# A nanobody at the surface of a DksA C4-type domain-containing protein

The starting design is a 114-residue nanobody (VHH), modelled with all three CDR loops and part of its framework against a largely helical surface of the target, a DksA C4-type domain-containing protein.

Target: MMSELEQLKEDICMKSFGRSRNLALAAGQCVKCGTYDLDFRDEPSQREYKLTVWCQSCQDDFFGLGSDGEIAWEEDED

Starting design: QVQLQESGGGLVQAGGSLRLSCAASGSIFGFPLVGWYRQAPGKQREFVAISLFGHPDEAGSVKGRFTISRDNAKNTVYLQMNSLEPEDTAVYYCNVVRYDEEYWGQGTQVTVSA

Predicted starting complex, target first:
């Protein structure tokens, strides 16, 4: 039986991204951008995917990281 | 190693508003999942609201009255509580998750008088 917390995560993803979190996780898909390309640079990022169902690049965008996992210093806004 | 400090609790009359704050300090900056829970005397801790990568939702009992938000620059999570009812009286705890590790605050008391 799905807990209220898990139902809220599902509702958030449906509202915000138009995609079921539960189905995306089962299909190996990013719930935010929809990609099936789920290569992660390290195990912590993979654990983050199991929690959030976001791919590596979506996680990086949220945290302000470049594709190598380091802070993205090349941005114009600094 | 993250420390969470809740603040903003207190005594308020029914129909009033409070804004809780949860400031995170330590080596981790930014959390994909943050939330607020509450525990009233003699009851189990219950879920109040979450924010998944900045996209919020609330438990049915508080939907439309409480709003979770965050300020990433201050590494702080907020809970705006409006239209408070005596049933909202509880100790409120913030919770953050990073890399599947949970961190909890110490709790702040909210008391709503009739």
């Amino acid at each position: 039986m799905m807990s209220e917390l898990e139902q809220l995560k599902e509702d958030i993803c449906m509202k915000s991204f138009g995609r079921s979190r539960n189905l995306a996780l089962a299909a190996g898909q990013c719930v935010k951008c929809g990609t099936y390309d789920l290569d992660f640079r390290d195990e912590p990022s993979q654990r983050e995917y199991k929690l959030t169902v976001w791919c590596q690049s979506c996680q990086d965008d949220f945290f302000g990281l470049g594709s190598d996992g380091e802070i993205a210093w090349e941005e114009d806004e600094d | 190693q993250v420390q969470l400090q809740e603040s903003g609790g207190g005594l308020v009359q029914a129909g009033g508003s409070l804004r809780l704050s949860c400031a995170a300090s330590g080596s981790i900056f930014g959390f994909p999942l943050v939330g607020w829970y509450r525990q009233a005397p003699g009851k189990q801790r219950e879920f109040v609201a979450i924010s998944l990568f900045g996209h919020p939702d609330e438990a049915g009992s508080v939907k439309g009255r409480f709003t979770i938000s965050r300020d990433n620059a201050k590494n702080t999570v907020y809970l705006q509580m409006n239209s408070l009812e005596p049933e909202d009286t509880a100790v409120y705890y913030c919770n953050v998750v990073r890399y599947d590790e949970e961190y909890w605050g110490q709790g702040t008391q909210v008391t709503v008088s009739a």

Residues are numbered sequentially along each chain, without an antibody numbering scheme. CDR2 and the adjoining framework lie along the target's N-terminal helical stretch, from Leu5 to Phe17, and CDR2 also reaches target Trp54 and Phe62. CDR1 and CDR3 meet the target between Pro44 and Thr52, and at Phe63.

Every structure, gain, loss and tie described here is a computational estimate rather than a measurement. Each mutant is made from, and compared with, the working design, meaning the best one so far.

## CDR3 and the loops facing the aromatic patch

The first mutant is p.Tyr99Ile. In CDR3, Tyr99 rests on target Pro44 and forms backbone hydrogen bonds with Arg47 and Glu48. Predicted affinity is essentially unchanged, and the starting design stays. Ile99 lies against target Arg47, Glu48 and Leu51 and keeps the bond to Glu48, while binder Arg98 loses its salt bridge to that glutamate. Gains and losses may cancel.

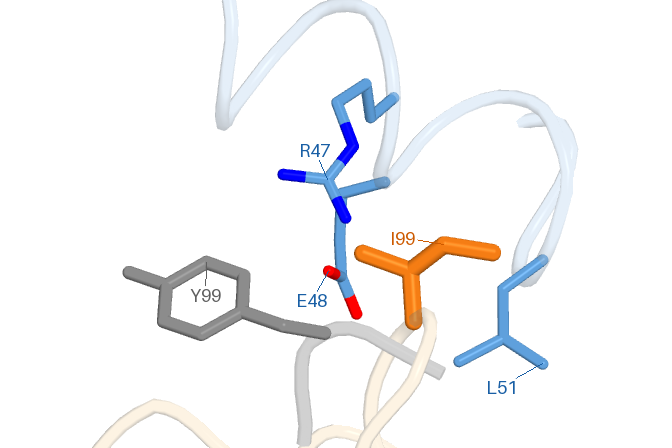
p.Tyr99Ile beside target Arg47, Glu48 and Leu51 (blue), with the old side chain gray, the new one orange and the old binder overlaid on the new pose. Only one of the repeated predictions is pictured each time, with dashes for its possible hydrogen bonds; some don't hold up in repeat predictions, and the text doesn't count them.

The mutation p.Phe53Asp replaces a CDR2 ring that sits among target Thr52, Trp54, Phe62 and Phe63. It is predicted to stabilize the complex and enters the working design. Asp53 touches target Phe17 and Trp54 and forms a salt bridge with Lys32, while binder Pro32 and Tyr99 reach target Phe62 and Phe63, respectively. The charge pair and the repacking could each contribute.

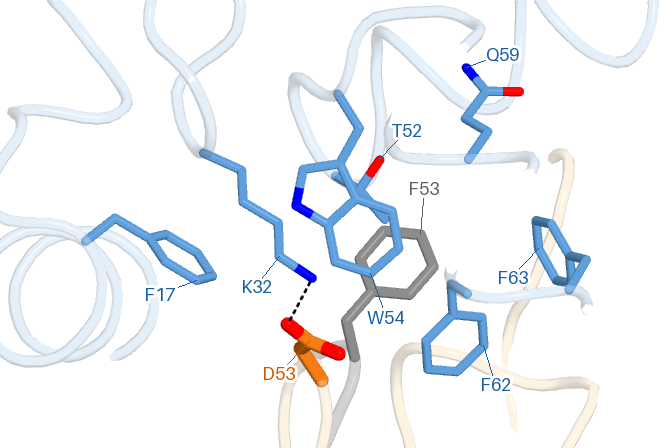
p.Phe53Asp with target Phe17, Lys32, Trp54, Phe62 and Phe63.

Next comes p.Ala59Phe + p.Tyr99Phe. Binder Ala59 only grazes target Glu4 and Leu8, and Tyr99 now contacts Pro44, Glu48 and Phe63. The pair underperforms in silico. Phe99 keeps the tyrosine's contacts and Phe59 settles against Glu4 and Leu8, but binder Gly60 loses its backbone hydrogen bond to target Glu4. The new ring may disturb the neighbouring backbone, although neither mutation is isolated.

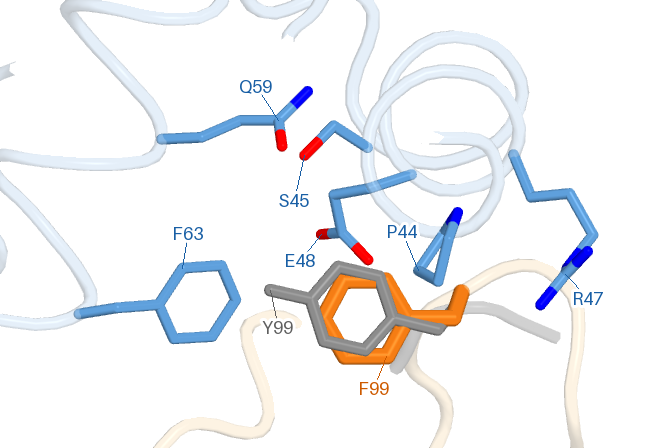
p.Tyr99Phe with target Pro44, Arg47, Glu48 and Phe63.

In CDR1, p.Gly30Leu adds a side chain where glycine scarcely reaches target Phe62 and Phe63. Predicted affinity increases, and the working design takes up Leu30. The leucine packs against Phe63 with no other contact changing, which suggests a gain from covering nonpolar surface.

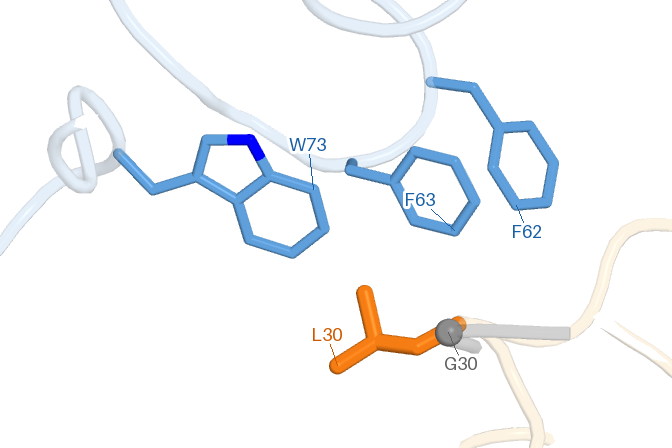
p.Gly30Leu with target Phe62, Phe63 and Trp73.

## Around target Ser16, Trp54 and Arg47

The mutant p.Leu33Glu + p.His55Ala alters CDR1 and CDR2. Leu33 lightly brushes target Lys9 and Leu51, whereas His55 lies on Ile12, Ser16 and Phe17 and hydrogen-bonds to Ser16. It scores below the working design. Glu33 pairs with Lys9 and packs on Leu51, but Ala55 makes no steady contact and binder Leu30 leaves target Phe63. The salt bridge apparently cannot offset the losses.

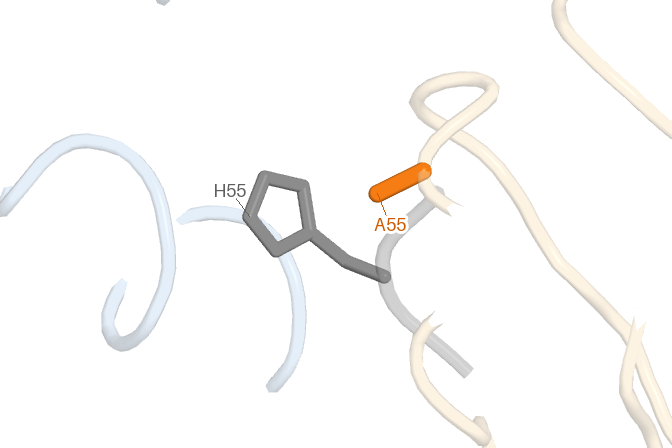
p.His55Ala, with the old binder overlaid on the new pose and no target residue near enough to draw.

Alone, p.His55Ala tests the same histidine and its contacts with target Ile12, Ser16 and Phe17. The mutation is predicted to destabilize the complex. Alanine hardly reaches these residues and has no polar side chain for Ser16, so the histidine's packing, hydrogen bond or both appear to matter.

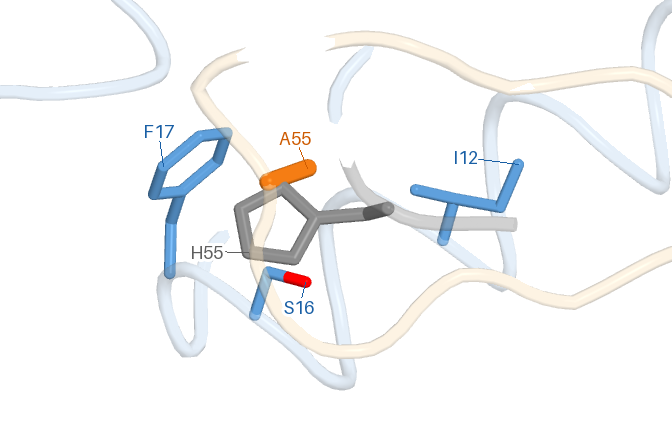
p.His55Ala with target Ile12, Ser16 and Phe17, the old binder overlaid on the new pose.

In p.Asp53Leu + p.Tyr99Phe, the aspartate being replaced touches target Phe17, Trp54 and Lys32, and the tyrosine touches Pro44, Glu48 and Phe63. This combination is inferior by the score. Leu53 takes up the contacts of the original Phe53, without the salt bridge, and Phe99 no longer meets target Phe63. Either change could be responsible.

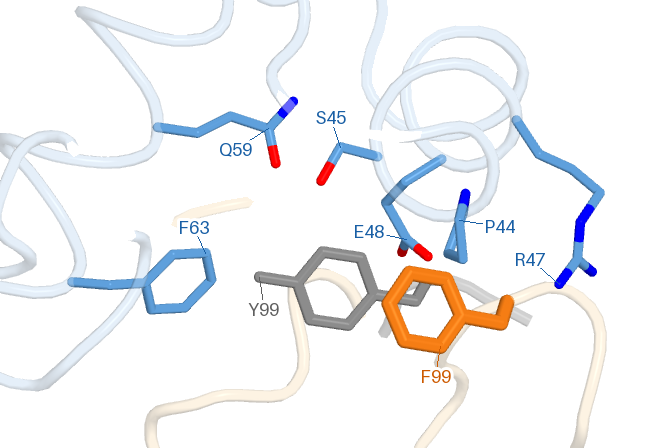
p.Tyr99Phe with target Pro44, Glu48, Gln59 and Phe63.

The mutation p.Asp100Gly removes a CDR3 side chain that forms a salt bridge with target Arg47. The mutant scores about level with the working design and is not retained. Gly100 makes only marginal contact, while binder Tyr99 regains a backbone hydrogen bond to Arg47. The salt bridge seems dispensable, perhaps because this bond compensates.

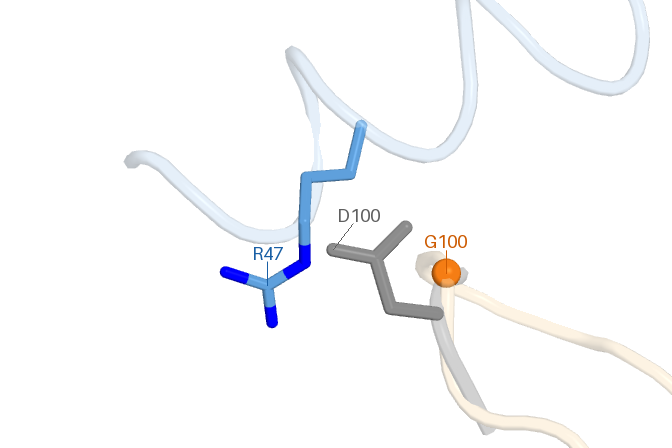
p.Asp100Gly beside target Arg47.

## CDR1 and CDR2, from target Leu5 to Phe63

The mutant p.Phe31Tyr + p.Glu58Trp changes two binder residues that merely skim target Phe62 and Leu8, respectively. Predicted affinity decreases sharply. The replacements are just as peripheral, and binder His55 loses its packing on target Ile12 and Phe17. The contacts hardly account for so large a fall.

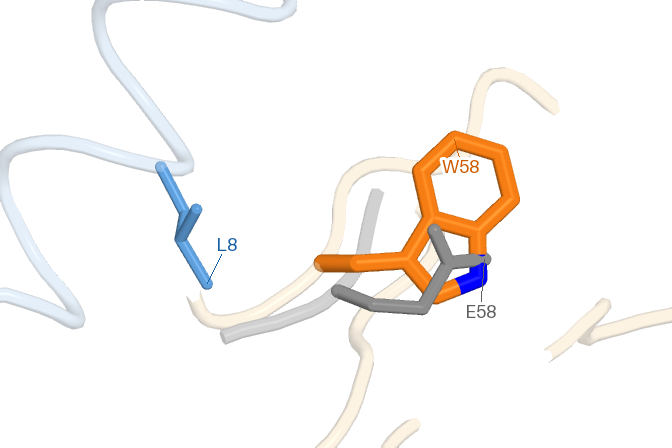
p.Glu58Trp beside target Leu8.

With p.Phe31Val + p.Ile50Val, the same marginal phenylalanine changes along with Ile50, which lies on target Leu5 and Ile12. The result is far inferior by the score. Val31 remains peripheral, and Val50 keeps Leu5 but trades Ile12 for Leu8. Both large losses involve binder Phe31, so it may support the shape of CDR1, though it is never mutated alone.

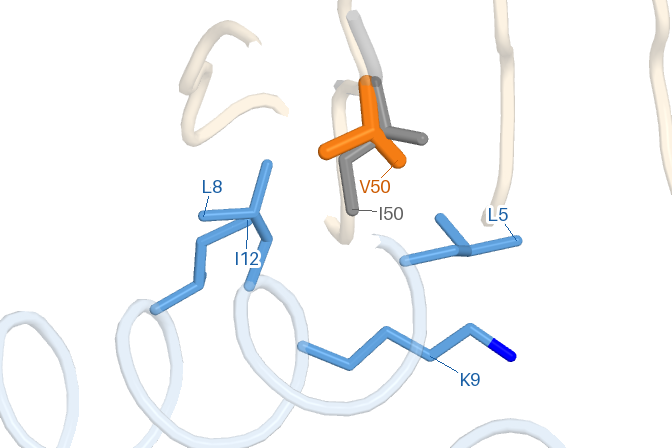
p.Ile50Val with target Leu5, Leu8, Lys9 and Ile12.

In p.Leu30Lys + p.Asp57Met, the leucine being replaced covers target Phe63, and the aspartate lies on Leu8 and Ile12, near the like-charged Asp11. The mutant underperforms in silico. Met57 removes that repulsion and packs against Leu8, Asp11 and Ile12, while Lys30 shifts to Phe62. Uncovering Phe63 may outweigh any benefit at position 57.

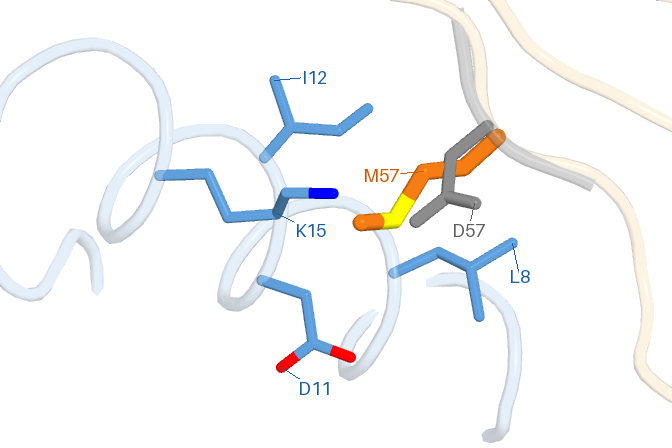
p.Asp57Met with target Leu8, Asp11, Ile12 and Lys15.

The pair p.Leu30Ala + p.His55Leu replaces the binder residues on target Phe63 and on Ile12, Ser16 and Phe17. It is predicted to destabilize the complex. Ala30 is barely in reach of Phe63, and Leu55 keeps Ile12 and Ser16 but loses Phe17 and the hydrogen bond. Both changes plausibly contribute.

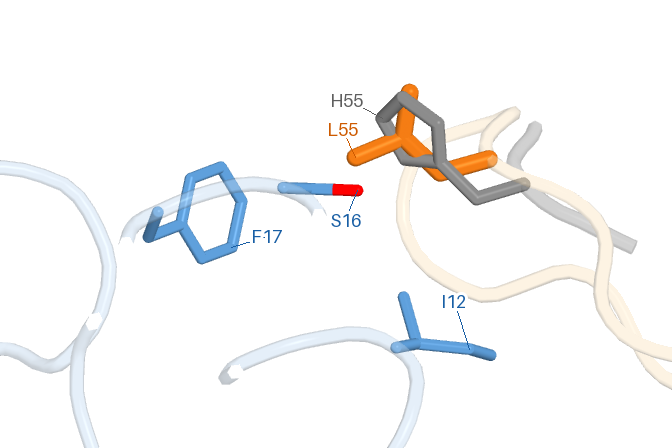
p.His55Leu with target Ile12, Ser16 and Phe17.

The mutant p.Leu30Gly + p.Glu58Gln reverts the leucine on target Phe63 and neutralizes a glutamate at the fringe of target Leu8. It scores below the working design. Gln58 stays at the fringe and Gly30 gives up the packing on Phe63. The reversion is the likelier cause, since it undoes an isolated gain.

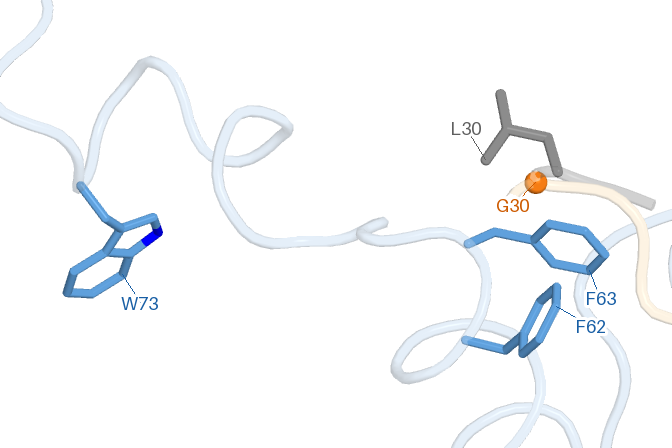
p.Leu30Gly with target Phe62, Phe63 and Trp73.

## The CDR2 turn and the flanks of the interface

Adjacent CDR2 residues change in p.Leu52Phe + p.Asp53Leu. Leu52 touches target Ile12, and Asp53 meets Phe17, Trp54 and Lys32. The mutant outperforms the working design in silico, and both mutations are carried forward. Phe52 spans target Lys9, Ile12, Arg21 and Leu51, while Leu53 lies on Phe17, Thr52 and Trp54. Broader packing may repay the lost salt bridge. Leu53 sits differently here than in its earlier, lower-scoring pairing, so its value probably depends on context.

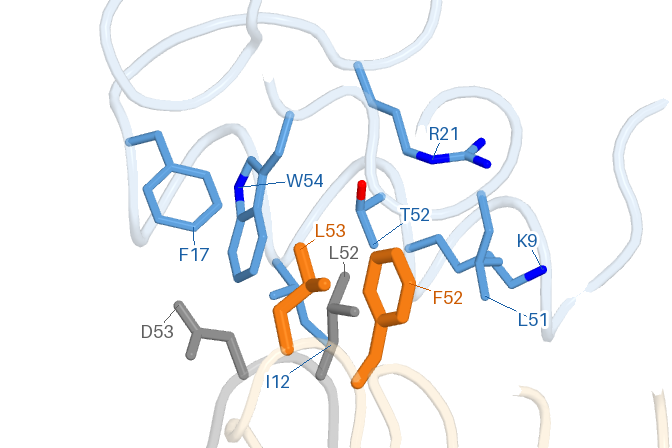
p.Leu52Phe + p.Asp53Leu with target Lys9, Ile12, Phe17, Arg21, Leu51, Thr52 and Trp54.

On this background, p.Leu30Gly + p.Tyr99Phe replaces the leucine on target Phe63 and the tyrosine that touches Pro44 and bonds through the backbone to Arg47 and Glu48. Predicted affinity decreases. Phe99 preserves these contacts, whereas Gly30 again leaves Phe63 nearly untouched. That loss could suffice, but every mutant containing Phe99 scores lower, so the tyrosine hydroxyl may also matter.

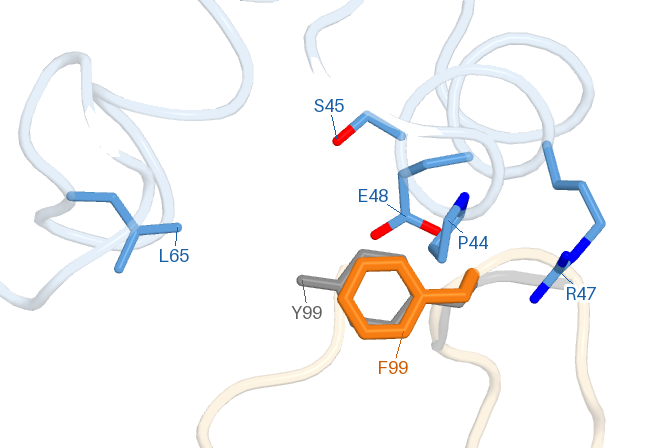
p.Tyr99Phe with target Pro44, Arg47, Glu48 and Leu65.

The mutant p.Asp57Gly + p.Asp100Gly removes two binder aspartates, now resting on target Leu8 and Arg47, respectively. It is superior by the score and becomes the working design. Both glycines make only slight contact, while binder Pro32 and Tyr99 regain target Phe62 and Phe63, respectively. Shedding negative charge near an acidic target, or freeing the loops, could explain the gain. The earlier tie for p.Asp100Gly hints at position 57, but that test had a different background.

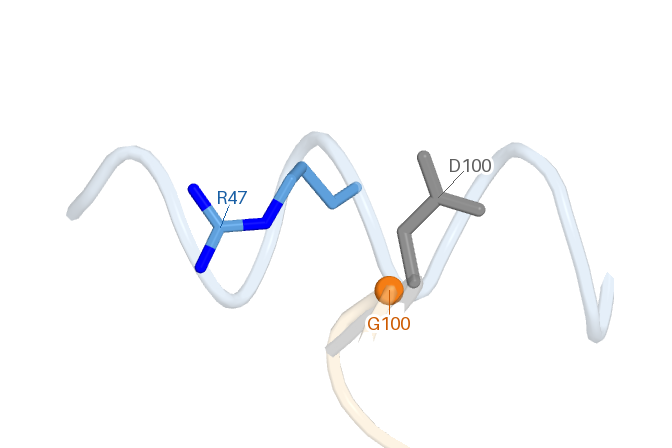
p.Asp100Gly next to target Arg47.

## What the target wants from a binder

The best design overall carries p.Gly30Leu + p.Leu52Phe + p.Phe53Leu + p.Asp57Gly + p.Asp100Gly. It scores far above the start, and its interface is predicted with confidence.

Final design: QVQLQESGGGLVQAGGSLRLSCAASGSIFLFPLVGWYRQAPGKQREFVAISFLGHPGEAGSVKGRFTISRDNAKNTVYLQMNSLEPEDTAVYYCNVVRYGEEYWGQGTQVTVSA

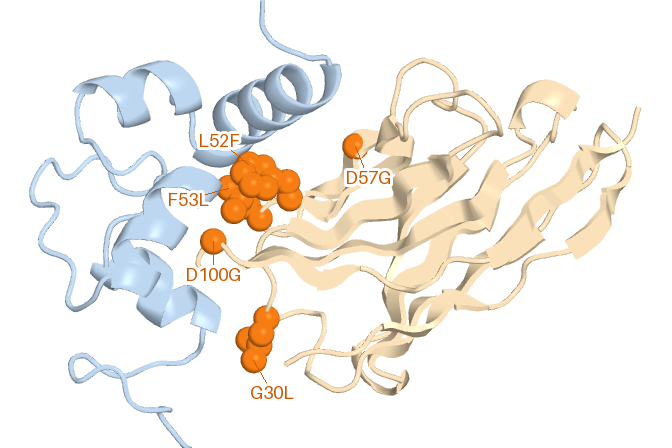
The final complex, with the target pale blue, the binder pale orange and side chains that differ from the start as orange spheres.

The predictions favor broad nonpolar coverage with a few hydrogen bonds. Binder Leu30, Pro32 and Tyr99 gather on target Phe63, with Tyr99 also bonding through the backbone to Arg47 and Glu48. Binder Phe47 and Ile50 cover target Leu5 and Leu8. An aromatic ring at binder position 52 bridges target Ile12 and Leu51, with leucine at 53 against Phe17 and Trp54; without that ring, aspartate at 53 is favored over phenylalanine. Position 55 is best served by histidine, which both packs and hydrogen-bonds at target Ser16. Positions 57 and 100 do well together as glycine.

The predictions argue against shrinking or charging binder position 30 and against replacing His55. More tentatively, since these changes come only in pairs, they discourage mutating Phe31, shortening Ile50, placing bulky rings at 58 or 59, and using phenylalanine at 99. Salt bridges appear to be optional on this surface and a poor exchange for nonpolar packing.